# Replacements across the paratope of a nanobody against an ADP-ribosylglycohydrolase

An acidic side chain marked one edge of the site: a glutamate on a helix of the target, faced by two basic side chains of the binder. Around it the surface was mixed, with exposed methionine and leucine side chains, several lysines, a tyrosine and a histidine. The target was an ADP-ribosylglycohydrolase, or possibly one domain of it, from a family of enzymes that remove ADP-ribose from their substrates. The binder was a nanobody of 115 residues. Both structures and outcomes were computed, not measured: a model judged predicted interfaces, and the changes in binding reported here are its estimates.

Target sequence: MLGAVFGDIVGSAYEWNNVKRKNFPLHRSSTRYTDDSVMTLAVAKWLMEDLEHSEQGLINAMQQLGHAHPRAGYGGRFRKWLASNNPQPYNSWGNGSAMRVSPVALYATSLEESLELAKKSAIVTHNHPEGIKGALAVAECVFICKDADHLESAKEIIRSKIPQKYDYNLNRTLDEIRPNYSFDVSCQGSVPEAIIAFLESTSLEECVRNAISIGGDSDTIAAIACSIFAANKEWREEQLMSQFTKYLPDDLIRIMDKFEKLVYHNNPT

Starting nanobody sequence: QVQLVESGGGLVQAGGSLRLSCAASGFTVSDGNMAWYRQAPGKEREWVAAIYVLGDSTKYADSVKGRFTISRDNAKNTVYLQMNSLKPEDTAVYYCYVRYGKKYWGQGTQVTVSA

Co-folded model of the target and the binder:
Amino acid sequence: MLGAVFGDIVGSAYEWNNVKRKNFPLHRSSTRYTDDSVMTLAVAKWLMEDLEHSEQGLINAMQQLGHAHPRAGYGGRFRKWLASNNPQPYNSWGNGSAMRVSPVALYATSLEESLELAKKSAIVTHNHPEGIKGALAVAECVFICKDADHLESAKEIIRSKIPQKYDYNLNRTLDEIRPNYSFDVSCQGSVPEAIIAFLESTSLEECVRNAISIGGDSDTIAAIACSIFAANKEWREEQLMSQFTKYLPDDLIRIMDKFEKLVYHNNPT
Amino acid sequence: QVQLVESGGGLVQAGGSLRLSCAASGFTVSDGNMAWYRQAPGKEREWVAAIYVLGDSTKYADSVKGRFTISRDNAKNTVYLQMNSLKPEDTAVYYCYVRYGKKYWGQGTQVTVSA
Repeated sequence: MLGAVFGDIVGSAYEWNNVKRKNFPLHRSSTRYTDDSVMTLAVAKWLMEDLEHSEQGLINAMQQLGHAHPRAGYGGRFRKWLASNNPQPYNSWGNGSAMRVSPVALYATSLEESLELAKKSAIVTHNHPEGIKGALAVAECVFICKDADHLESAKEIIRSKIPQKYDYNLNRTLDEIRPNYSFDVSCQGSVPEAIIAFLESTSLEECVRNAISIGGDSDTIAAIACSIFAANKEWREEQLMSQFTKYLPDDLIRIMDKFEKLVYHNNPT
Repeated sequence: QVQLVESGGGLVQAGGSLRLSCAASGFTVSDGNMAWYRQAPGKEREWVAAIYVLGDSTKYADSVKGRFTISRDNAKNTVYLQMNSLKPEDTAVYYCYVRYGKKYWGQGTQVTVSA
């Protein structure tokens, strides 16, 4: 299972019923997949159908899966985009670009390719500078974690590079954020907090709990944080994530399984 | 270890046909995005055709559309490039390629099309 999909499913039950604590059930009667999972897997589908990495190929993959999953909980502007015969970017600064970006970083063979594909994945809808920046920052974090031998080394690189490159304040703690943090769907108001949730985490379960514990847009914050944490094969906790496959329909499972084979195989170089 | 071994190159007259083969080991060809590239003397390597992980979908460079066909045989773990109506400008070393976690290249097979 992809970390973004795992974080979305666990966080879905807390999106409209925020918690300000780490001790909560991972499974609830309201636990489901959302638009975060559908659009993450649309990006994965695109990469499995298009070696040219065309913007039109991405638009097609997003519209096909969006139409197949019409009740996933799309935002109003994005719902209009999905319905359009000639969809155009709508200058969004929302975190929807950052939530779906992780497959490009898992697929990429260099940081340069990760950032190029991340920009392409964002600009079909989220062509506002903050929307692009959020996607680039998450893709960079995912790539750093994927490429690292040790997760703690990846965290040190992220702490040193990401704040300066993307103008994000990562010098806050979750304990400082949690009391006053509220629902914010902007990249600049959620991506830094998702990265901090990742940085404070030593397991995938702790990562999803940390991300949800601050409240706000809980499924998206958890999707972003877990997409970064689970990028390293050693730390994915596959047994934990496998418990959440039951929340996905078969078409999304098939796309995800094929994408995982493409990016998570055990071939040494 | 992922390996790609091309075969089936050679000398052919203009208007003729060749079938290139790419035998794969270390992975299953249906699990990777597979392609053929070519490189003519003094030119950069260029993409020719691709066959993708999902649905055996295929794409072709404009210069080869209608003349070349990419396919795979999962039982033989092999990808093919059927080249018809060959032209002198198709003369190149042809490389098999896969994206499967990393990027892997074969060593290439020479195709020479005489006028």

Residues are numbered sequentially along each chain as shown, not by an antibody scheme.

In the starting model, the target's glutamate, Glu113, formed salt bridges with binder Arg99 and Lys103, both in CDR3. Arg99 also hydrogen-bonded to target Tyr107. CDR2 covered the target's Lys45 to Leu51 stretch through Tyr52, Val53 and Leu54, while Asn33 of CDR1 reached the backbone of Leu47. Farther along CDR3, Tyr100 and Gly101 met target Leu262 and His265. Each variant below was compared with the working design, meaning the best design up to that point.

## Val53Tyr

In the Val53Tyr variant, the bond with the target was predicted to be far weaker than in the working design, which therefore kept valine. Val53 lies in CDR2, where its backbone hydrogen-bonded to the backbone of target Met48 and its small side chain rested against Met48 and Lys258. With tyrosine, the model could not place the complex reliably, so no replacement contacts can be described. A likely reason is size: tyrosine is much bulkier than valine and may not have fitted in the same space.

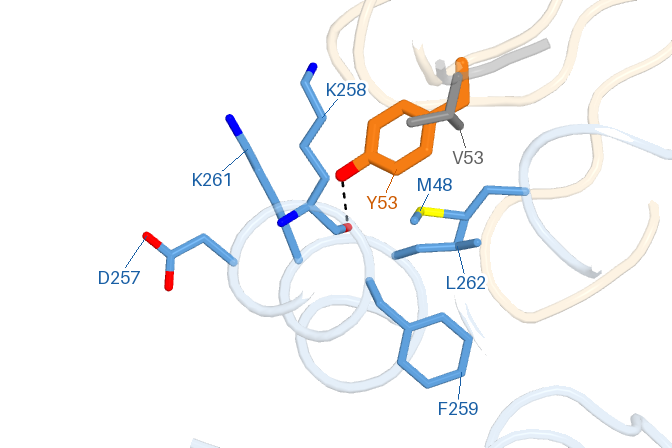
Close-up of Val53Tyr, with the old side chain in gray, the new one in orange and target residues, including Met48, Lys258 and Leu262, in blue. Each close-up shows one of several predicted models, with close polar atoms joined by dashes; the description keeps to bonds found in a majority of the models.

## Leu54Glu

Introducing Leu54Glu into the binder was predicted to lower its affinity for the target by a large margin, and the replacement was not kept. Leu54, next along CDR2, lay against target Lys45, Met48 and Glu49, and its backbone paired with that of Met48. The model gave no dependable arrangement for the glutamate variant. Presumably a charged side chain was a poor substitute for a nonpolar one beside Met48, and the neighboring Glu49 carries the same negative charge.

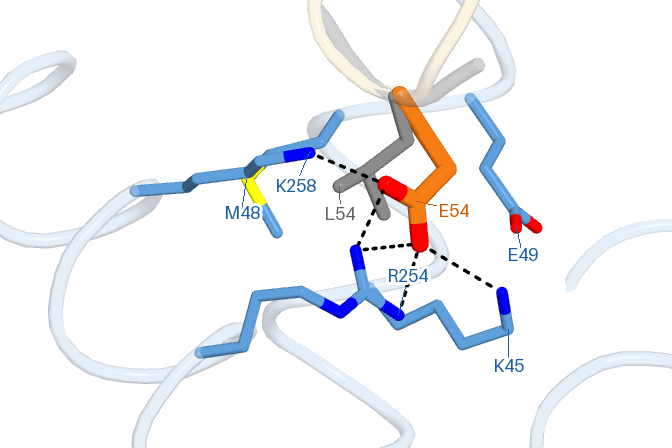
Close-up of Leu54Glu, with target residues Lys45, Met48, Glu49, Arg254 and Lys258.

## Ala35Leu

In simulations of the complex with the target, the Ala35Leu variant was predicted to bind far less favorably than the working design, so alanine stayed. Ala35 sits at the end of CDR1 and made only marginal contact with target Leu51. Its direct contribution was therefore small, yet the leucine variant had no trustworthy placement on the target. The added bulk may have disturbed the surrounding fit, although the contacts alone do not show how.

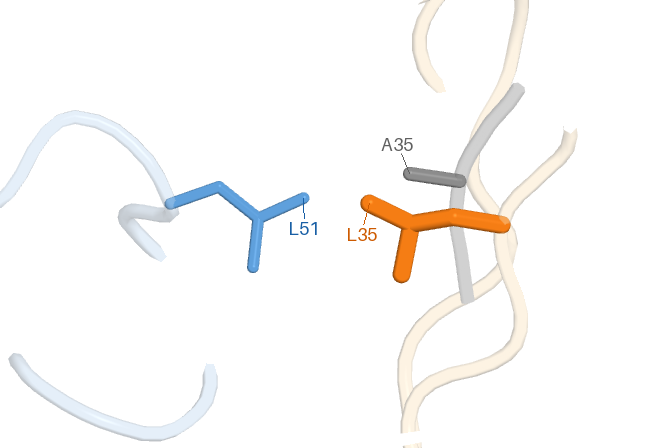
Close-up of Ala35Leu, with target residue Leu51.

## Tyr100Arg

In the Tyr100Arg variant, the bond with the target was predicted to be weaker than in the working design, and tyrosine was retained. Tyr100, in CDR3, rested on target His265 and hydrogen-bonded to it through its own backbone. Arginine still touched His265 and still formed a hydrogen bond with it, but neighboring binder Arg99 lost its contact with target Leu51. The loss of tyrosine's aromatic ring beside the histidine may also have contributed.

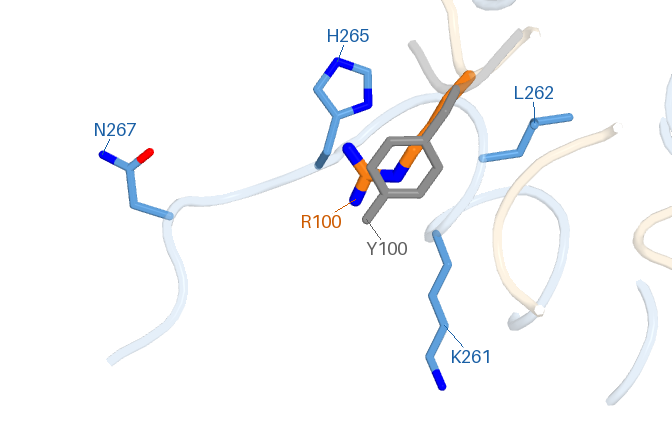
Close-up of Tyr100Arg, with target residues Lys261, Leu262, His265 and Asn267.

## Tyr104Phe

Introducing Tyr104Phe into the binder was predicted to leave its affinity for the target about the same, and the working design was left unchanged. Tyr104 is near the end of CDR3 and had no lasting contact with the target; neither did phenylalanine. The replacement removes a single hydroxyl group and keeps the aromatic ring. The small effect is what one would expect if that hydroxyl played no part in the interface.

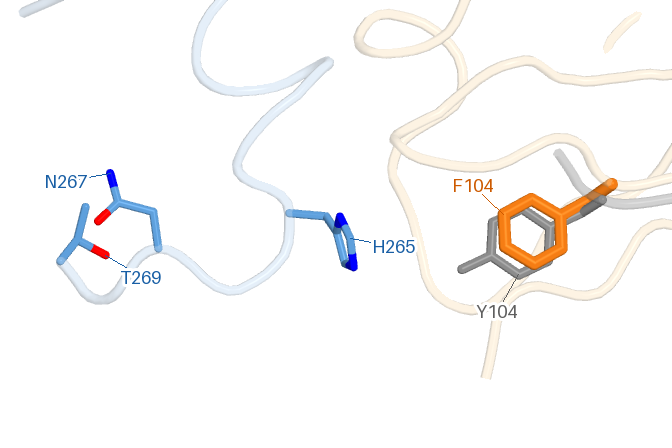
Close-up of Tyr104Phe, with target residues His265, Asn267 and Thr269.

## Tyr52Arg

In simulations of the complex with the target, the Tyr52Arg variant was predicted to bind far less favorably than the working design, which kept its tyrosine. Tyr52, in CDR2, lay across target Glu49, Asp50 and Leu51, and its side chain hydrogen-bonded to the backbone of Leu51. Two acidic neighbors might seem to invite an arginine, but the model found no arrangement it could trust. One inference is that arginine could not replace the aromatic surface that tyrosine had set against Leu51.

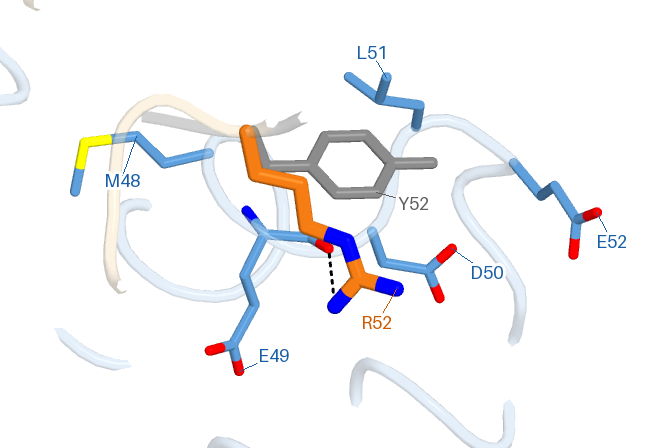
Close-up of Tyr52Arg, with target residues Met48, Glu49, Asp50, Leu51 and Glu52.

## Leu54Tyr

In the Leu54Tyr variant, the bond with the target was predicted to be weaker than in the working design, though the drop was smaller than for glutamate at the same position. Leucine was kept. Tyrosine preserved the backbone pairing with target Met48 and the contacts with Lys45 and Met48. It gave up Glu49 and touched Ile255 instead. The larger, more polar side chain probably suited this spot less well than the compact leucine.

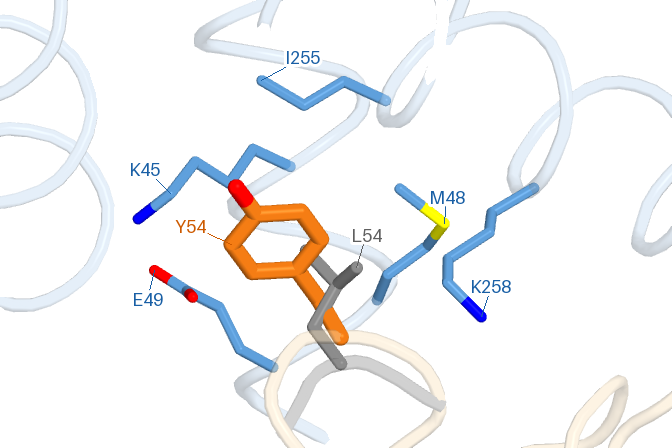
Close-up of Leu54Tyr, with target residues Lys45, Met48, Glu49, Ile255 and Lys258.

## Asn33Asp

Introducing Asn33Asp into the binder was predicted to lower its affinity for the target greatly, and asparagine remained. Asn33, in CDR1, hydrogen-bonded through its side chain to the backbone of target Leu47 and also lay against Leu51. Aspartate is almost the same size, but the model could not settle its complex into a reliable pose. The main chemical difference is the added negative charge, which was probably unwelcome beside the nonpolar Leu51.

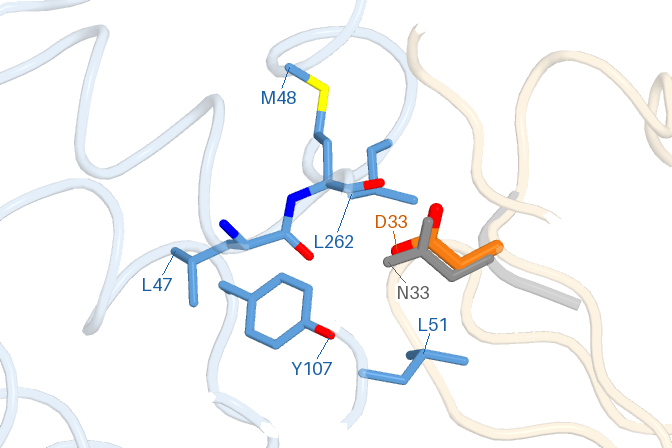
Close-up of Asn33Asp, with target residues Leu47, Met48, Leu51, Tyr107 and Leu262.

## Val53Glu

In simulations of the complex with the target, the Val53Glu variant was predicted to bind far less favorably than the working design, and valine was again retained. The starting contacts were those already described: backbone pairing with target Met48, and side-chain contact with Met48 and Lys258. Glutamate could in principle have attracted Lys258, but the predicted complex was too uncertain to show any such contact. Placing a charge against Met48 is a plausible cause.

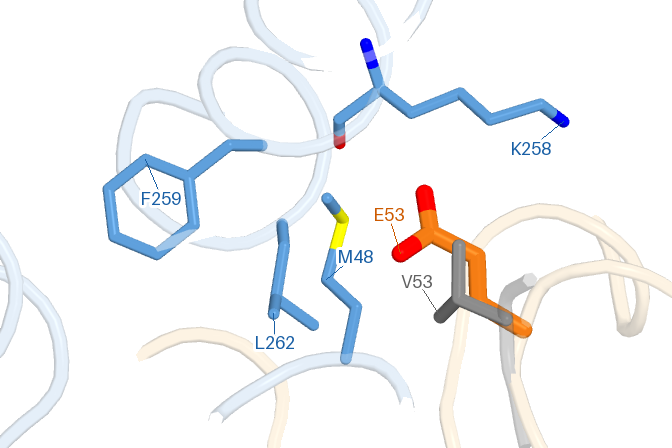
Close-up of Val53Glu, with the variant laid onto the earlier design's pose and target residues Met48, Lys258, Phe259 and Leu262.

## Lys102Asn

In the Lys102Asn variant, the bond with the target was predicted to be stronger than in the working design, so asparagine was carried forward. Position 102 lies in CDR3, where lysine only grazed target Thr109 and His265. Asparagine grazed the same two residues. The replacement exchanges a long, positively charged side chain for a shorter, neutral one, but the listed contacts do not explain the predicted gain.

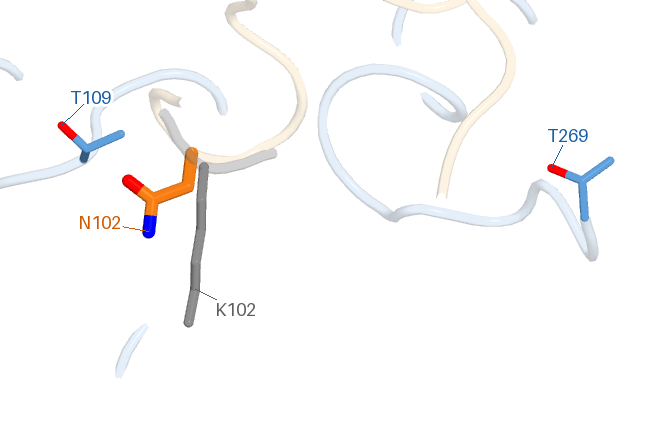
Close-up of Lys102Asn, with target residues Thr109 and Thr269.

## Asp31Pro

Introducing Asp31Pro into the working design, which now carried Asn102, was predicted to lower its affinity for the target by a large margin. Aspartate was kept. Asp31, in CDR1, lay against target Lys261, whereas the proline variant yielded no placement that could be relied on. Proline has no charge with which to complement the lysine, and this loss may account for part of the result.

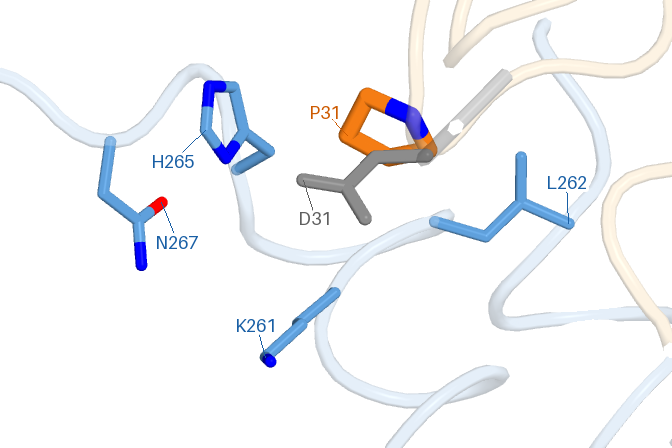
Close-up of Asp31Pro, with target residues Lys261, Leu262, His265 and Asn267.

## Gly101Arg

In simulations of the complex with the target, the Gly101Arg variant was predicted to bind more favorably than the working design, and arginine was carried forward beside Asn102. Gly101, in CDR3, had offered only its backbone, paired with the backbone of target Leu262. Arginine kept that pairing, and its side chain spread over target Val263, Tyr264 and His265. The likely benefit is simply this added contact, since glycine has no side chain to supply it.

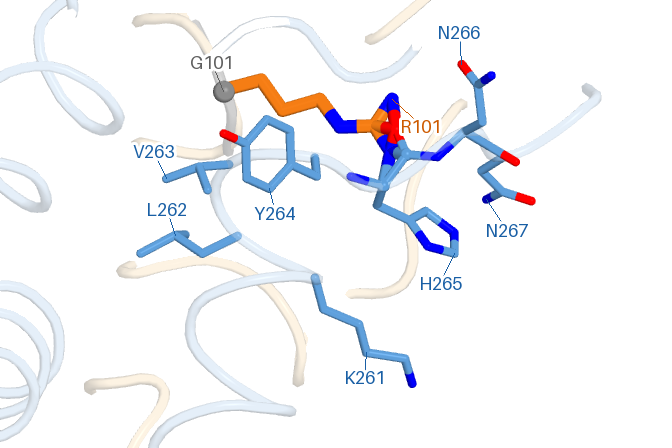
Close-up of Gly101Arg, with target residues including Leu262, Val263, Tyr264, His265 and Asn266.

## Arg99His

In the Arg99His variant, the bond with the target was predicted to be about as strong as in the working design, which kept arginine. Arg99, in CDR3, hydrogen-bonded to both the backbone and the side chain of target Tyr107, touched Leu51 and formed a salt bridge with Glu113. Histidine retained the contacts with Tyr107 but lost those with Leu51 and Glu113. Elsewhere, binder Lys103 gained contact with target Thr109. The preserved Tyr107 contacts may explain why so little changed overall.

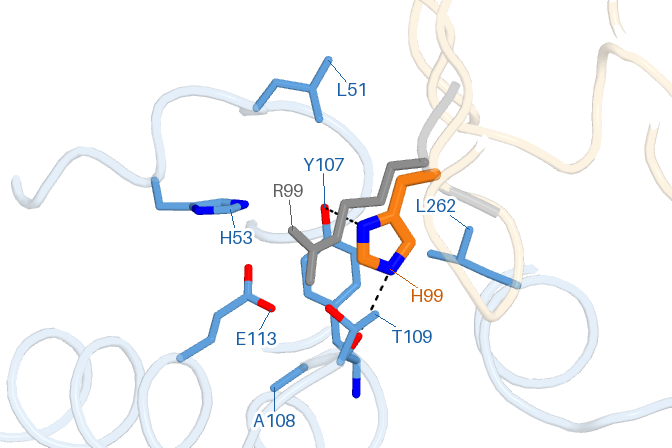
Close-up of Arg99His, with target residues including Leu51, Tyr107, Thr109 and Glu113.

## Asn33Ile

Introducing Asn33Ile into the binder was predicted to raise its affinity for the target, and isoleucine joined Arg101 and Asn102 in the working design. Asn33 had hydrogen-bonded to the backbone of target Leu47 while touching Met48 and Leu51. Isoleucine gave up the hydrogen bond, kept both side-chain contacts and added Leu262. There were losses elsewhere: binder Val53 no longer touched Lys258, and binder Lys59 lost a salt bridge with Asp50. The predicted gain probably reflects a nonpolar side chain meeting three nonpolar ones.

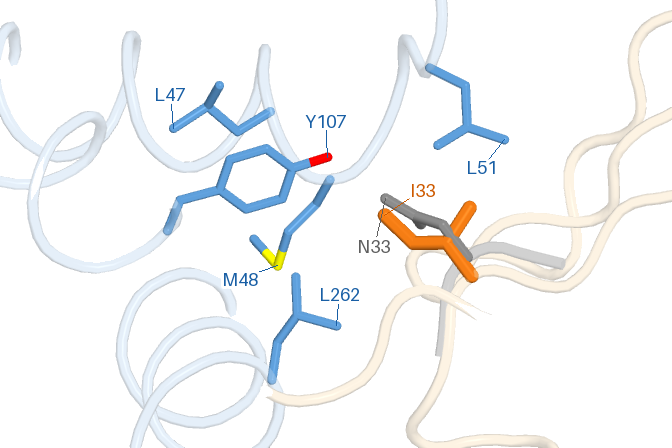
Close-up of Asn33Ile, with target residues Leu47, Met48, Leu51, Tyr107 and Leu262.

## Leu54Arg

In simulations of the complex with the target, the Leu54Arg variant was predicted to bind far less favorably than the working design, and leucine stayed in place. By this stage Leu54 lay against target Lys45, Met48, Glu49 and Lys258. Arginine left the model without a dependable pose. Its positive charge would have entered a spot bordered by two lysines, a likely source of repulsion that the nearby Glu49 apparently did not offset.

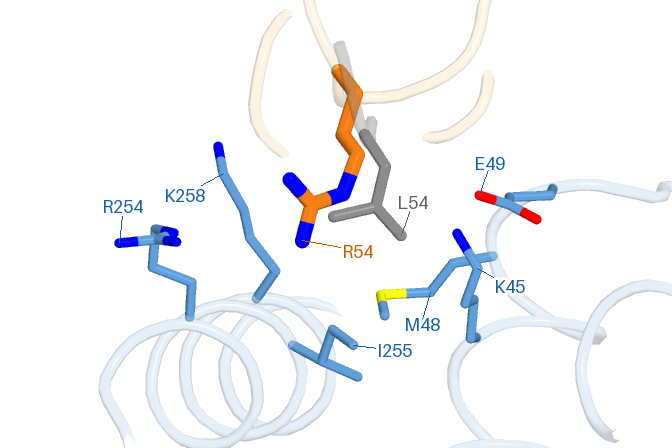
Close-up of Leu54Arg, with the variant laid onto the earlier design's pose and target residues including Lys45, Met48, Glu49 and Lys258.

## The final design

The best design overall was the nanobody carrying Asn33Ile, Gly101Arg and Lys102Asn. Its predicted binding was far stronger than that of the starting design, and its modelled interface was confident.

Final nanobody sequence: QVQLVESGGGLVQAGGSLRLSCAASGFTVSDGIMAWYRQAPGKEREWVAAIYVLGDSTKYADSVKGRFTISRDNAKNTVYLQMNSLKPEDTAVYYCYVRYRNKYWGQGTQVTVSA

In this model, Arg101 also reached target Asn266, hydrogen-bonding to it and to the backbone of Tyr264. Arg99 and Lys103 still held Glu113.

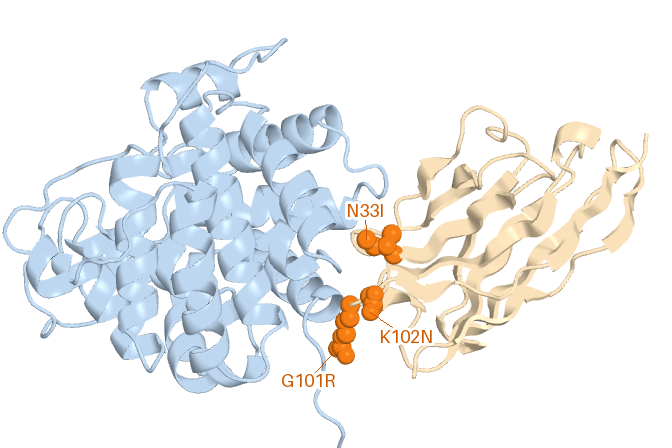
The whole final complex, with the target in pale blue, the binder in pale orange and the side chains that differ from the start shown as orange spheres.

## What this target wants from a binder

The predictions favor a CDR2 that sits closely on the target's Lys45 to Leu51 stretch. Position 54 wants leucine: tyrosine was predicted to be weaker there, and a charge of either sign far weaker. Position 53 wants a small nonpolar side chain such as valine, since neither tyrosine nor glutamate was tolerated in the model. Position 52 favors tyrosine over arginine, despite the acidic residues nearby.

In CDR1, position 33 favors a nonpolar side chain facing Met48, Leu51 and Leu262; isoleucine surpassed asparagine in the predictions, whereas aspartate was strongly disfavored. Alanine at 35 and aspartate at 31 are best left alone, although each was tested with only one replacement.

In CDR3, a long side chain at 101 can add contacts along Val263 to Asn266, as arginine did, while the backbone holds Leu262. Tyrosine is preferred to arginine at 100. Asparagine is preferred to lysine at 102, for reasons the contacts leave open. Position 99 needs a side chain that can hydrogen-bond to Tyr107; the salt bridge with Glu113 appears less essential there, perhaps because Lys103 can also reach that glutamate. Position 104 tolerates the loss of its hydroxyl.

Above all, the predictions advise against placing charge on the nonpolar patch around Met48 and Leu51, or adding bulk where the fit is already close.